Engineer: The target is a PH domain-containing protein from Pneumocystis, possibly just one domain of it: MKQTTLYDLNLRVLRMHYPSAISIIASSPYVVLYSFSESKKTWTKEHCEGTLFIFSTNKGYSYTILNRVSLESFSANLVCPDDLEYSDPYIIHKINNSIDKPIYLKKKTYVLDEIYGLWIWEAFDRQKISSVMINCAKRNVNT

The starting binder is a nanobody: EVQLVESGGGVVQPGGSLRLSCVASRIIVRDFPMAWYRQTPGNQRDWLATIAPFGDTRYADSVKGRFTVSRDNAKNTVYLQMNSLRPEDTALYYCRDEFGGYWGQGTLVTVSS

Predicted structure:
């Protein structure tokens, strides 16, 4: 039996959740999701933490956090680079609910102007992942 | 507003031990990555240790094996156990919420004979 690479295994796992995934652009082994409440002016940890994958499809680029603590994972499309900001040690992603609705967030999928924070465990991944996300969003402008 | 209050610093002889405490308010330490840093005069704050929300820990090479970060979620407190202290460990020690970016005021540790 031929040896399966780590890339091939990861892509197979990713495609079990997202059959449209074509390739993995970047990953980080452990990321924790937070959301910001503008009304309460506080961050709350979401019940979503695990491996981050940035991946391509025939419609553009997306990322997901494949959740280690439940079956429901978080994902978002990378469509506008201005929605993304690196603020060491985390990446902020302001999601426009008219265009990019997350698949998971406590069964609420239409809260306007949602602000998410991604805390990346591996410090040396942080700038690299943020740059890849921004670049993917730039390429996704016309979709 | 998030507050982090460090305590437990003091003067200790080389080879000695200290335990630092960081009591947090308006943040749940279980939910956020909490870290310890130290600063000597004229230098940047150096990262020492982090405890992640999922309980895993990571250490700078300079303190690995000598320092242990832990937490007591019921007391909303993060600890730094420092063993085998050396004169170069003399510094102002800070607790930090790594996600929110909040710092404590620091607690001074002096290691001298």
């Amino acid at each position: 039996m031929k040896q399966t690479t780590l890339y091939d295994l990861n892509l197979r796992v990713l495609r079990m959740h997202y059959p449209s995934a074509i390739s993995i652009i970047a990953s980080s082994p452990y990321v924790v999701l937070y959301s910001f409440s503008e009304s309460k002016k506080t961050w709350t940890k979401e019940h979503c933490e695990g491996t981050l994958f940035i991946f391509s499809t025939n419609k553009g680029y997306s990322y997901t956090i494949l959740n280690r603590v439940s079956l429901e994972s978080f994902s978002a499309n990378l469509v506008c680079p201005d929605d993304l900001e690196y603020s060491d040690p985390y990446i902020i992603h302001k999601i426009n609910n008219s265009i990019d609705k997350p698949i998971y967030l406590k069964k609420k999928t239409y809260v306007l102007d949602e602000i998410y924070g991604l805390w990346i465990w591996e410090a040396f991944d942080r700038q690299k992942i943020s740059s890849v996300m921004i670049n993917c969003a730039k390429r996704n402008v016309n979709t | 507003e998030v507050q982090l209050v460090e305590s437990g610093g003091g003067v200790v002889q080389p080879g000695g031990s200290l335990r630092l405490s960081c009591v947090a308010s308006r943040i749940i330490v279980r939910d956020f990555p909490m870290a310890w840093y130290r600063q000597t005069p004229g230098n940047q704050r150096d990262w020492l240790a982090t405890i992640a929300p999922f309980g895993d820990t990571r250490y700078a090479d300079s303190v690995k094996g000598r320092f242990t970060v832990s937490r007591d979620n019921a007391k909303n407190t993060v600890y730094l156990q420092m063993n085998s202290l050396r004169p170069e460990d003399t510094a102002l020690y800070y607790c930090r919420d790594e996600f929110g970016g909040y710092w404590g005021q620091g607690t001074l540790v002096t290691v001298s004979s």

How does it sit?

Analyst: All structures and binding changes here are computed, and none is confirmed by measurement. Numbering is sequential along each chain, not an antibody scheme.

The binder's CDR loops cover aromatic-rich strands and adjoining loops. In CDR1, Asp31 and Phe32 meet the target's Tyr34, while Pro33 rests on Trp119. In CDR2, Pro53 touches the target's Lys45, and Ala52, Phe54 and Arg58 gather around Trp121. In CDR3, Phe99 lies among the target's Tyr34, Trp43, Tyr90, Gly117 and Trp119. Each variant is compared with the parent sequence, meaning the best design so far.

Engineer: The binder's Asp31 lies against the target's Lys45 and hydrogen-bonds to Tyr34 through its backbone. Does Asp31 to Asn improve predicted binding?

Analyst: No, it makes it much worse, and the variant has no reliable placement. Asn is similar in size and could keep a backbone bond, so the negative charge near Lys45 may be what matters.

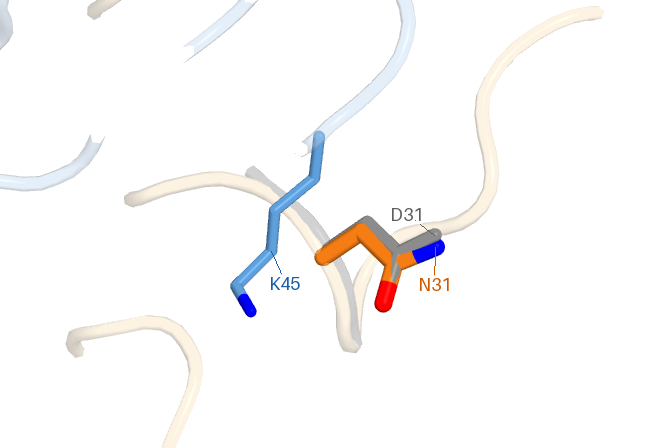
Asp31 to Asn overlaid on the parent's pose near Lys45, with the old side chain gray, the new one orange and target residues blue. These views use one predicted model apiece and draw its polar contacts as dashes; the description keeps to bonds found in a majority of the models.

Engineer: What is the expected affinity change for Phe99 to Leu, in that cluster of target aromatics?

Analyst: A decrease. Leu keeps the target's Tyr34, Trp43 and Tyr90 but loses Gly117 and Trp119. The shorter, branched side chain probably fills the space less well.

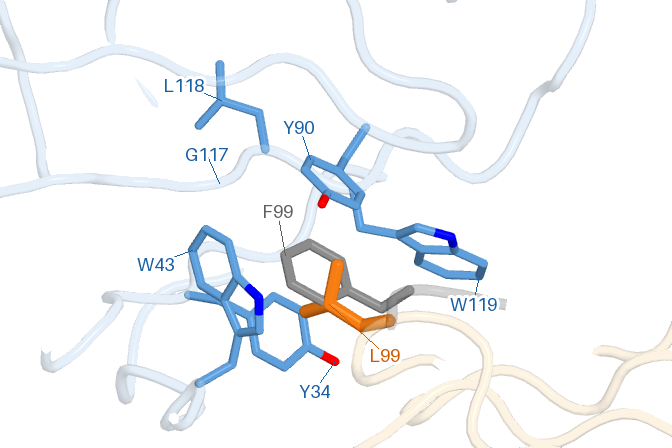
Phe99 to Leu among the target's Tyr34, Trp43, Tyr90, Gly117 and Trp119.

Engineer: Arg58 leans on the target's Trp121 and forms a salt bridge with Glu122. Quick question: does Arg58 to Tyr, together with Phe99 to Leu in the aromatic cluster, make the binder bind better?

Analyst: No, it is predicted to bind far worse, with no dependable pose. Leu99 alone costs less, so Tyr58, which cannot form the salt bridge, probably adds to the loss.

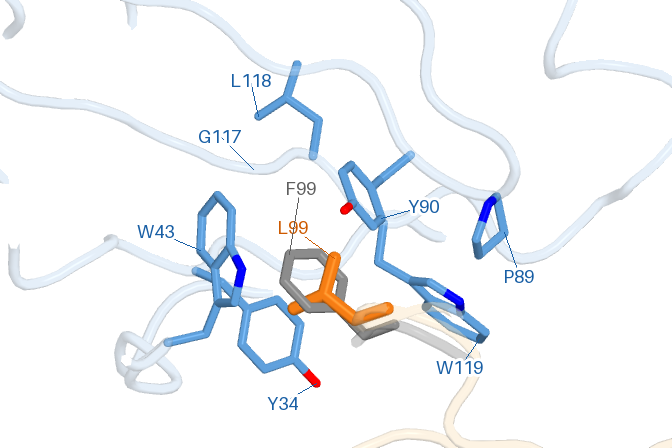
Phe99 to Leu with the target's Tyr34, Trp43, Tyr90 and Trp119.

Engineer: Is Arg58 to Asn alone, at that same contact with Trp121 and Glu122, expected to enhance or reduce affinity?

Analyst: To reduce it. The pose is uncertain, but a short, neutral side chain would presumably cover less of Trp121 and give up the charge pairing.

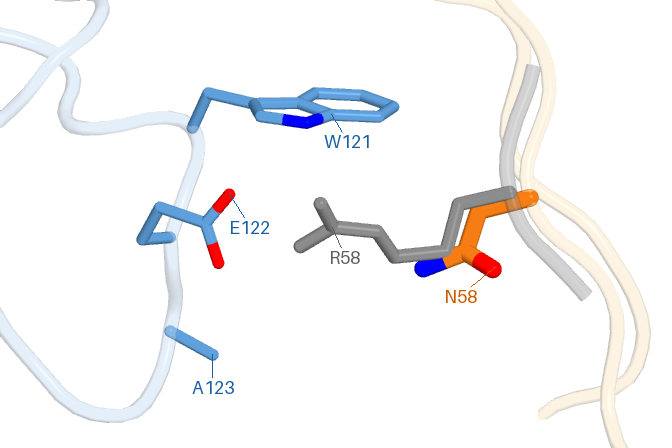
Arg58 to Asn beside the target's Trp121, Glu122 and Ala123.

Engineer: Phe32 touches the target's Tyr34 and Trp43. Does Phe32 to Asn, with Arg58 to Glu at the salt bridge, improve predicted binding?

Analyst: No, it becomes much worse, and no trustworthy pose emerges. Asn32 removes a hydrophobic ring, while Glu58 would set a negative charge beside the target's Glu122. Either could be responsible.

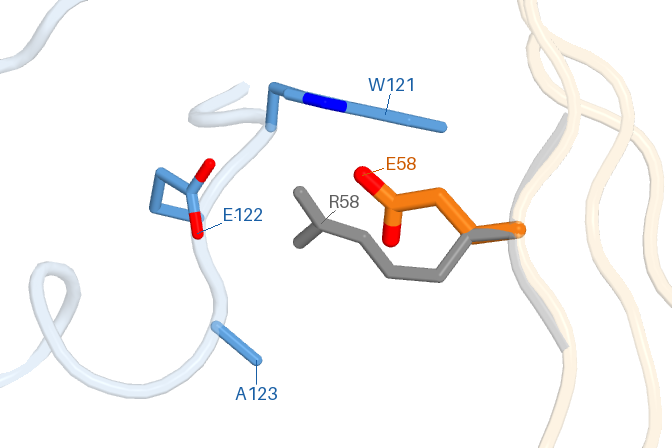
Arg58 to Glu overlaid on the parent's pose near the target's Trp121 and Glu122.

Engineer: What is the expected affinity change for Phe99 to Met, where the ring meets the target's aromatics and Gly117?

Analyst: An increase, and Met99 joins the parent sequence. It touches the target's Tyr34, Trp43, Tyr90 and Gly117, though not Trp119 in this model. Long, unbranched and flexible, it may fit between the rings better than rigid Phe while reaching farther than Leu.

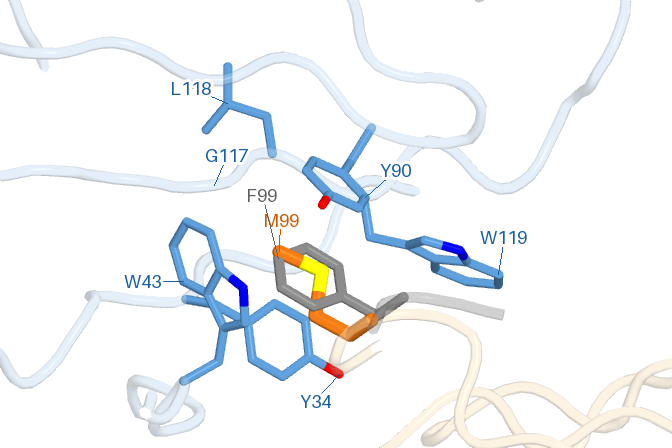
Phe99 to Met among the target's Tyr34, Trp43, Tyr90, Gly117 and Trp119.

Engineer: Ala52 sits against the target's Trp119 and Trp121. Does Ala52 to Glu make the binder bind better?

Analyst: No, predicted binding falls sharply, and the binder cannot be placed with confidence. There is probably little room by those tryptophans, and burying a charge there would be costly.

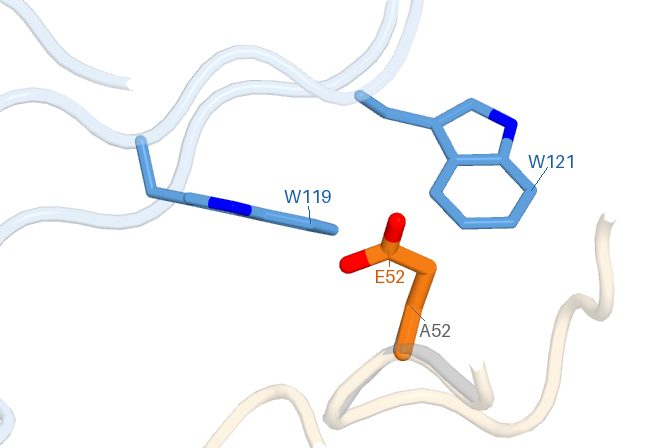
Ala52 to Glu overlaid on the parent's pose by the target's Trp119 and Trp121.

Engineer: Asp31 still meets the target's Tyr34 and Lys45, and Arg58 now adds a hydrogen bond to Trp121's backbone. Is Asp31 to Trp with Arg58 to Tyr expected to enhance or reduce affinity?

Analyst: To reduce it greatly, leaving the pose unresolved. Both changes replace a charge with a bulky ring near an oppositely charged target residue, and their effects cannot be separated.

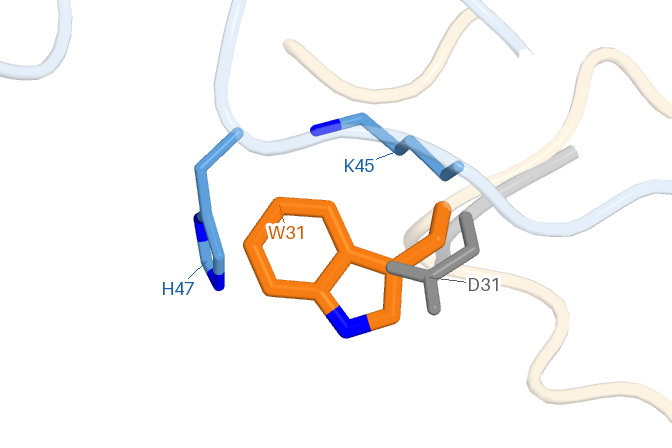
Asp31 to Trp overlaid on the parent's pose near the target's Lys45 and His47.

Engineer: Ala52 contacts the target's Trp119 and Trp121, while Gly100 in CDR3 only grazes Trp43. Does Ala52 to Phe with Gly100 to Ile improve predicted binding?

Analyst: No, it is far worse, without a credible pose. Crowding at 52 would fit the Glu result, but Ile100 could also disturb a loop that depends on glycine's flexibility.

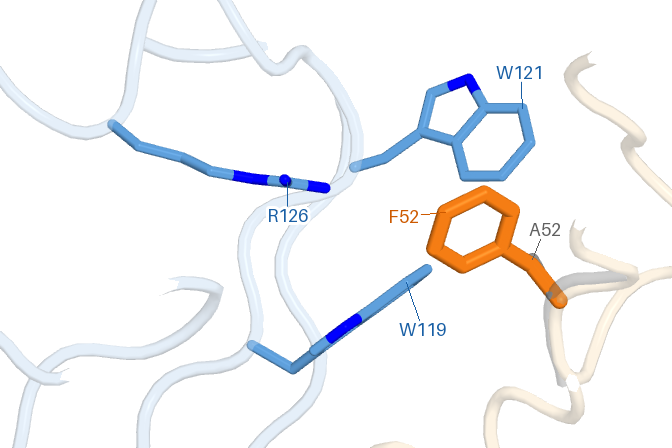
Ala52 to Phe overlaid on the parent's pose by the target's Trp119, Trp121 and Arg126.

Engineer: What is the expected affinity change for Asp31 to Ser, by the target's Tyr34 and Lys45, plus Arg58 to Asn, by Trp121 and Glu122?

Analyst: A large decrease, with no reliable pose. Asn58 alone cost less in an earlier parent, which suggests that removing Asp31's charge contributes too.

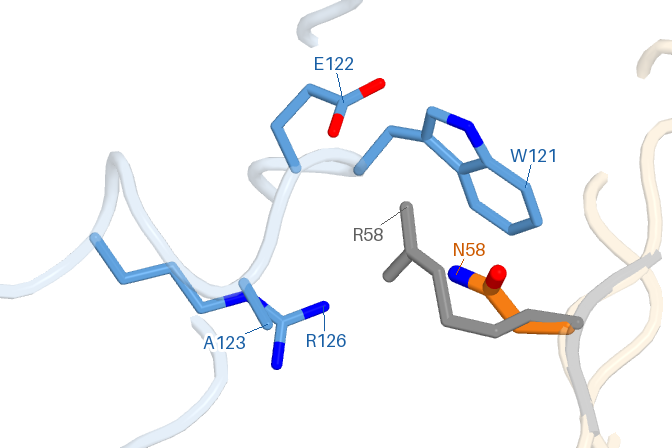
Arg58 to Asn overlaid on the parent's pose near the target's Trp121, Glu122 and Arg126.

Engineer: Asp56 in CDR2 touches the target's Trp121, and Arg58 holds Trp121 and Glu122. Does Asp56 to Tyr with Arg58 to Lys make the binder bind better?

Analyst: Yes, predicted binding goes up, and both changes enter the parent sequence. Tyr56 lies against the target's Tyr30 and Trp121 and hydrogen-bonds to Arg68. Lys58 keeps the Trp121 contact and backbone bond, but loses the salt bridge and sits near the like-charged Arg126.

The binder's Ala52 also gains Tyr30, while Phe54 gains Arg68 and a backbone bond to Tyr30. This broader contact plausibly outweighs the lost bridge, though neither change can take the credit alone.

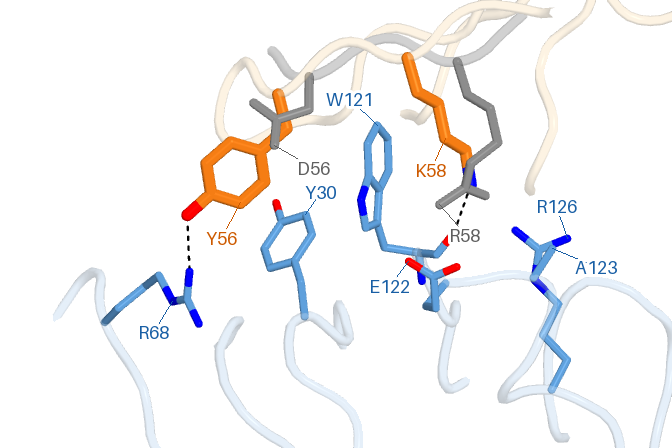
Asp56 to Tyr and Arg58 to Lys with the target's Tyr30, Arg68, Trp121, Glu122 and Arg126.

Engineer: Besides that backbone bond, Phe54 now contacts the target's Tyr30, Glu49, Arg68 and Val69. Is Phe54 to Gly expected to enhance or reduce affinity?

Analyst: To enhance it, so Gly54 is carried forward. Only the backbone bond to Tyr30 remains, so the contacts don't explain the gain. Glycine may relax the CDR2 turn or relieve crowding.

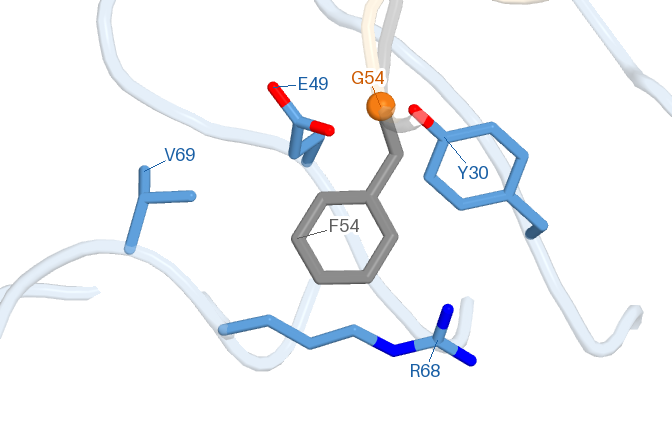
Phe54 to Gly near the target's Tyr30, Glu49, Arg68 and Val69.

Engineer: Tyr56 spans the target's Tyr30 and Trp121 and bonds to Arg68. Does Tyr56 to Gly improve predicted binding?

Analyst: No, it makes it worse. Gly56 merely brushes Trp121. Unlike the ring at 54, this one seems useful, offering both aromatic contact and a hydrogen-bonding tip.

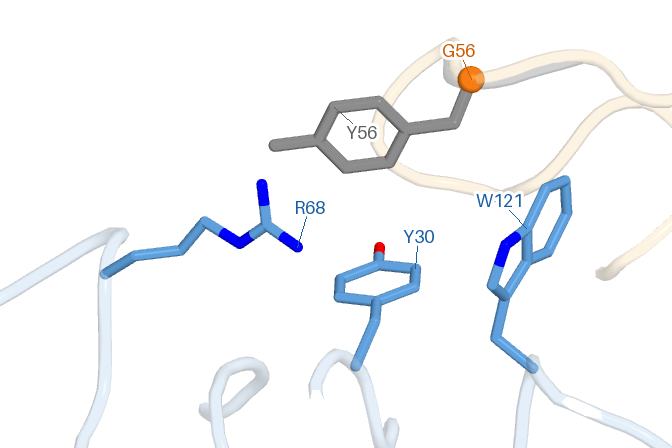
Tyr56 to Gly with the target's Tyr30, Arg68 and Trp121.

Engineer: What is the expected affinity change for Phe32 to Met, against the target's Tyr34 and Trp43?

Analyst: None to speak of, so the parent sequence keeps Phe32. Met retains Tyr34 but loses Trp43, suggesting that hydrophobic contact with Tyr34 may be enough here.

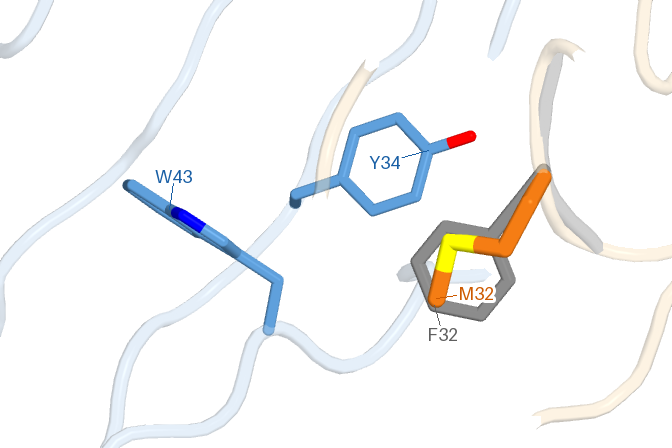
Phe32 to Met beside the target's Tyr34 and Trp43.

Engineer: Tyr56 hydrogen-bonds to the target's Arg68, Lys58 bonds to Trp121's backbone, and both touch Trp121. Does Tyr56 to Met with Lys58 to Leu make the binder bind better?

Analyst: No, it is predicted to bind much worse. Met56 still touches Tyr30 and Trp121, and Leu58 touches Trp121, but both hydrogen bonds disappear. Hydrophobic contact alone appears insufficient, even with the like charge near Arg126 removed.

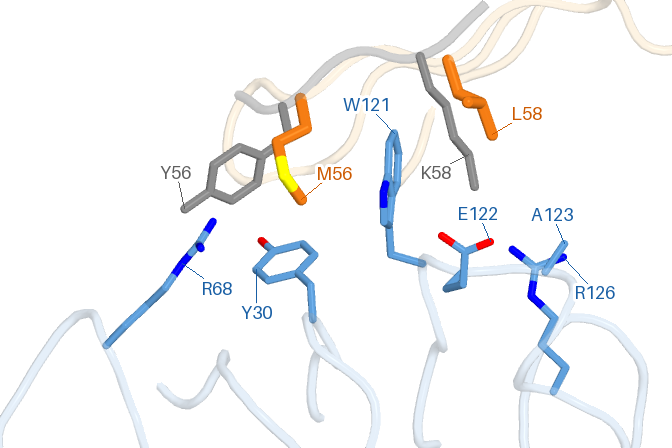
Tyr56 to Met and Lys58 to Leu with the target's Tyr30, Arg68, Trp121 and Arg126.

Engineer: Tyr56 meets the target's Tyr30, Arg68 and Trp121, and Met99 now reaches Trp119 as well as Tyr34, Trp43, Tyr90 and Gly117. Is Tyr56 to Asp with Met99 to Phe expected to enhance or reduce affinity?

Analyst: To reduce it. Asp56 keeps Trp121 and forms a salt bridge with Arg68, but loses Tyr30, while Phe99 misses Gly117. Lys58 is no longer close to Arg126. The more favorable charges apparently don't make up for the poorer fit, though the blame cannot be divided.

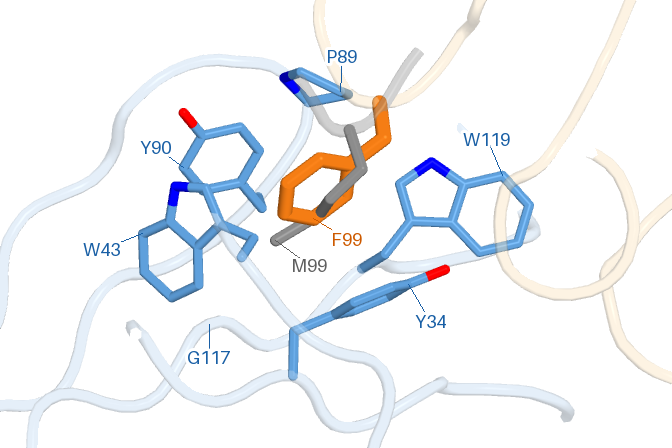
Met99 to Phe among the target's Tyr34, Trp43, Tyr90, Gly117 and Trp119.

Engineer: Thr57 only skims the target's Trp121. Does Thr57 to Ile improve predicted binding?

Analyst: No, it's roughly neutral, and Thr57 stays. Ile makes the same glancing contact, so its extra hydrophobic surface probably goes unused.

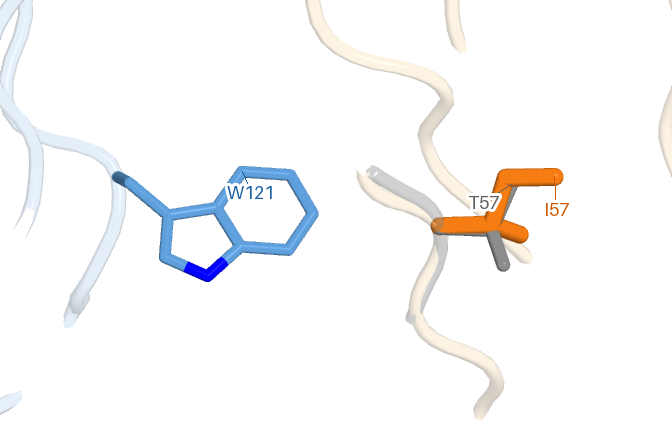
Thr57 to Ile near the target's Trp121.

Engineer: What is the expected affinity change for Met99 to Leu, amid the target's Tyr34, Trp43, Tyr90, Gly117 and Trp119?

Analyst: A decrease. Leu keeps only Tyr34 and Tyr90. As before, it seems to lack the reach and shape this site needs.

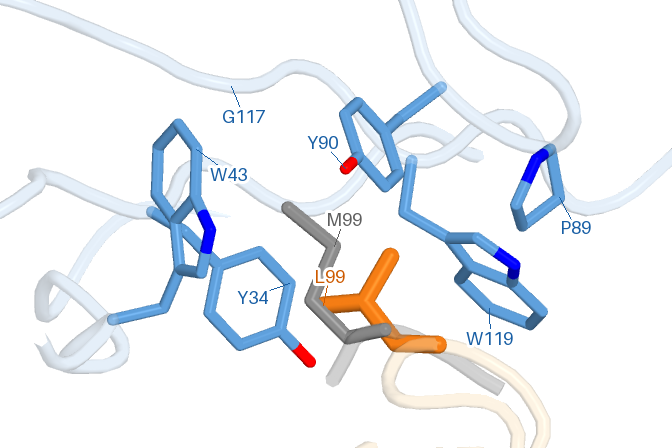
Met99 to Leu among the target's Tyr34, Trp43, Tyr90, Gly117 and Trp119.

Engineer: Which design comes out best?

Analyst: The one carrying Phe54 to Gly, Asp56 to Tyr, Arg58 to Lys and Phe99 to Met. It is predicted to bind far better than the start, with a confidently modelled interface: EVQLVESGGGVVQPGGSLRLSCVASRIIVRDFPMAWYRQTPGNQRDWLATIAPGGYTKYADSVKGRFTVSRDNAKNTVYLQMNSLRPEDTALYYCRDEMGGYWGQGTLVTVSS

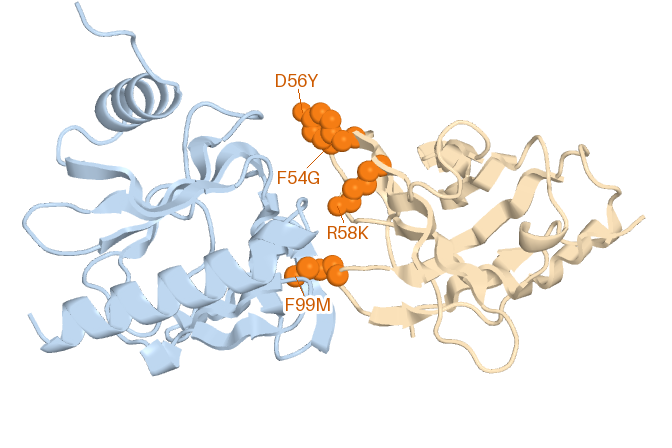
The final complex, with the target pale blue, the binder pale orange and the changed side chains as orange spheres.

Engineer: So what does this target want from a binder?

Analyst: The predictions favor close coverage of two aromatic patches. At the target's Tyr34, Trp43, Tyr90 and Trp119, they favor flexible Met at binder position 99, with Phe or Met at 32. Nearby, they favor keeping Asp31 beside the target's Lys45.

Around the target's Tyr30 and Trp121, they favor small Ala at 52, Gly at 54, and Tyr at 56, whose hydroxyl can reach Arg68. Position 58 seems to suit a long, positive side chain that lies along Trp121 and bonds to its backbone, with Lys favored alongside Tyr56. Position 57 appears to matter little.

They argue against Leu at 99, removing the charge at 31, enlarging Ala52, stripping the ring from 56, shortening 58 to Asn, and trading the hydrogen bonds at 56 and 58 for purely hydrophobic contact.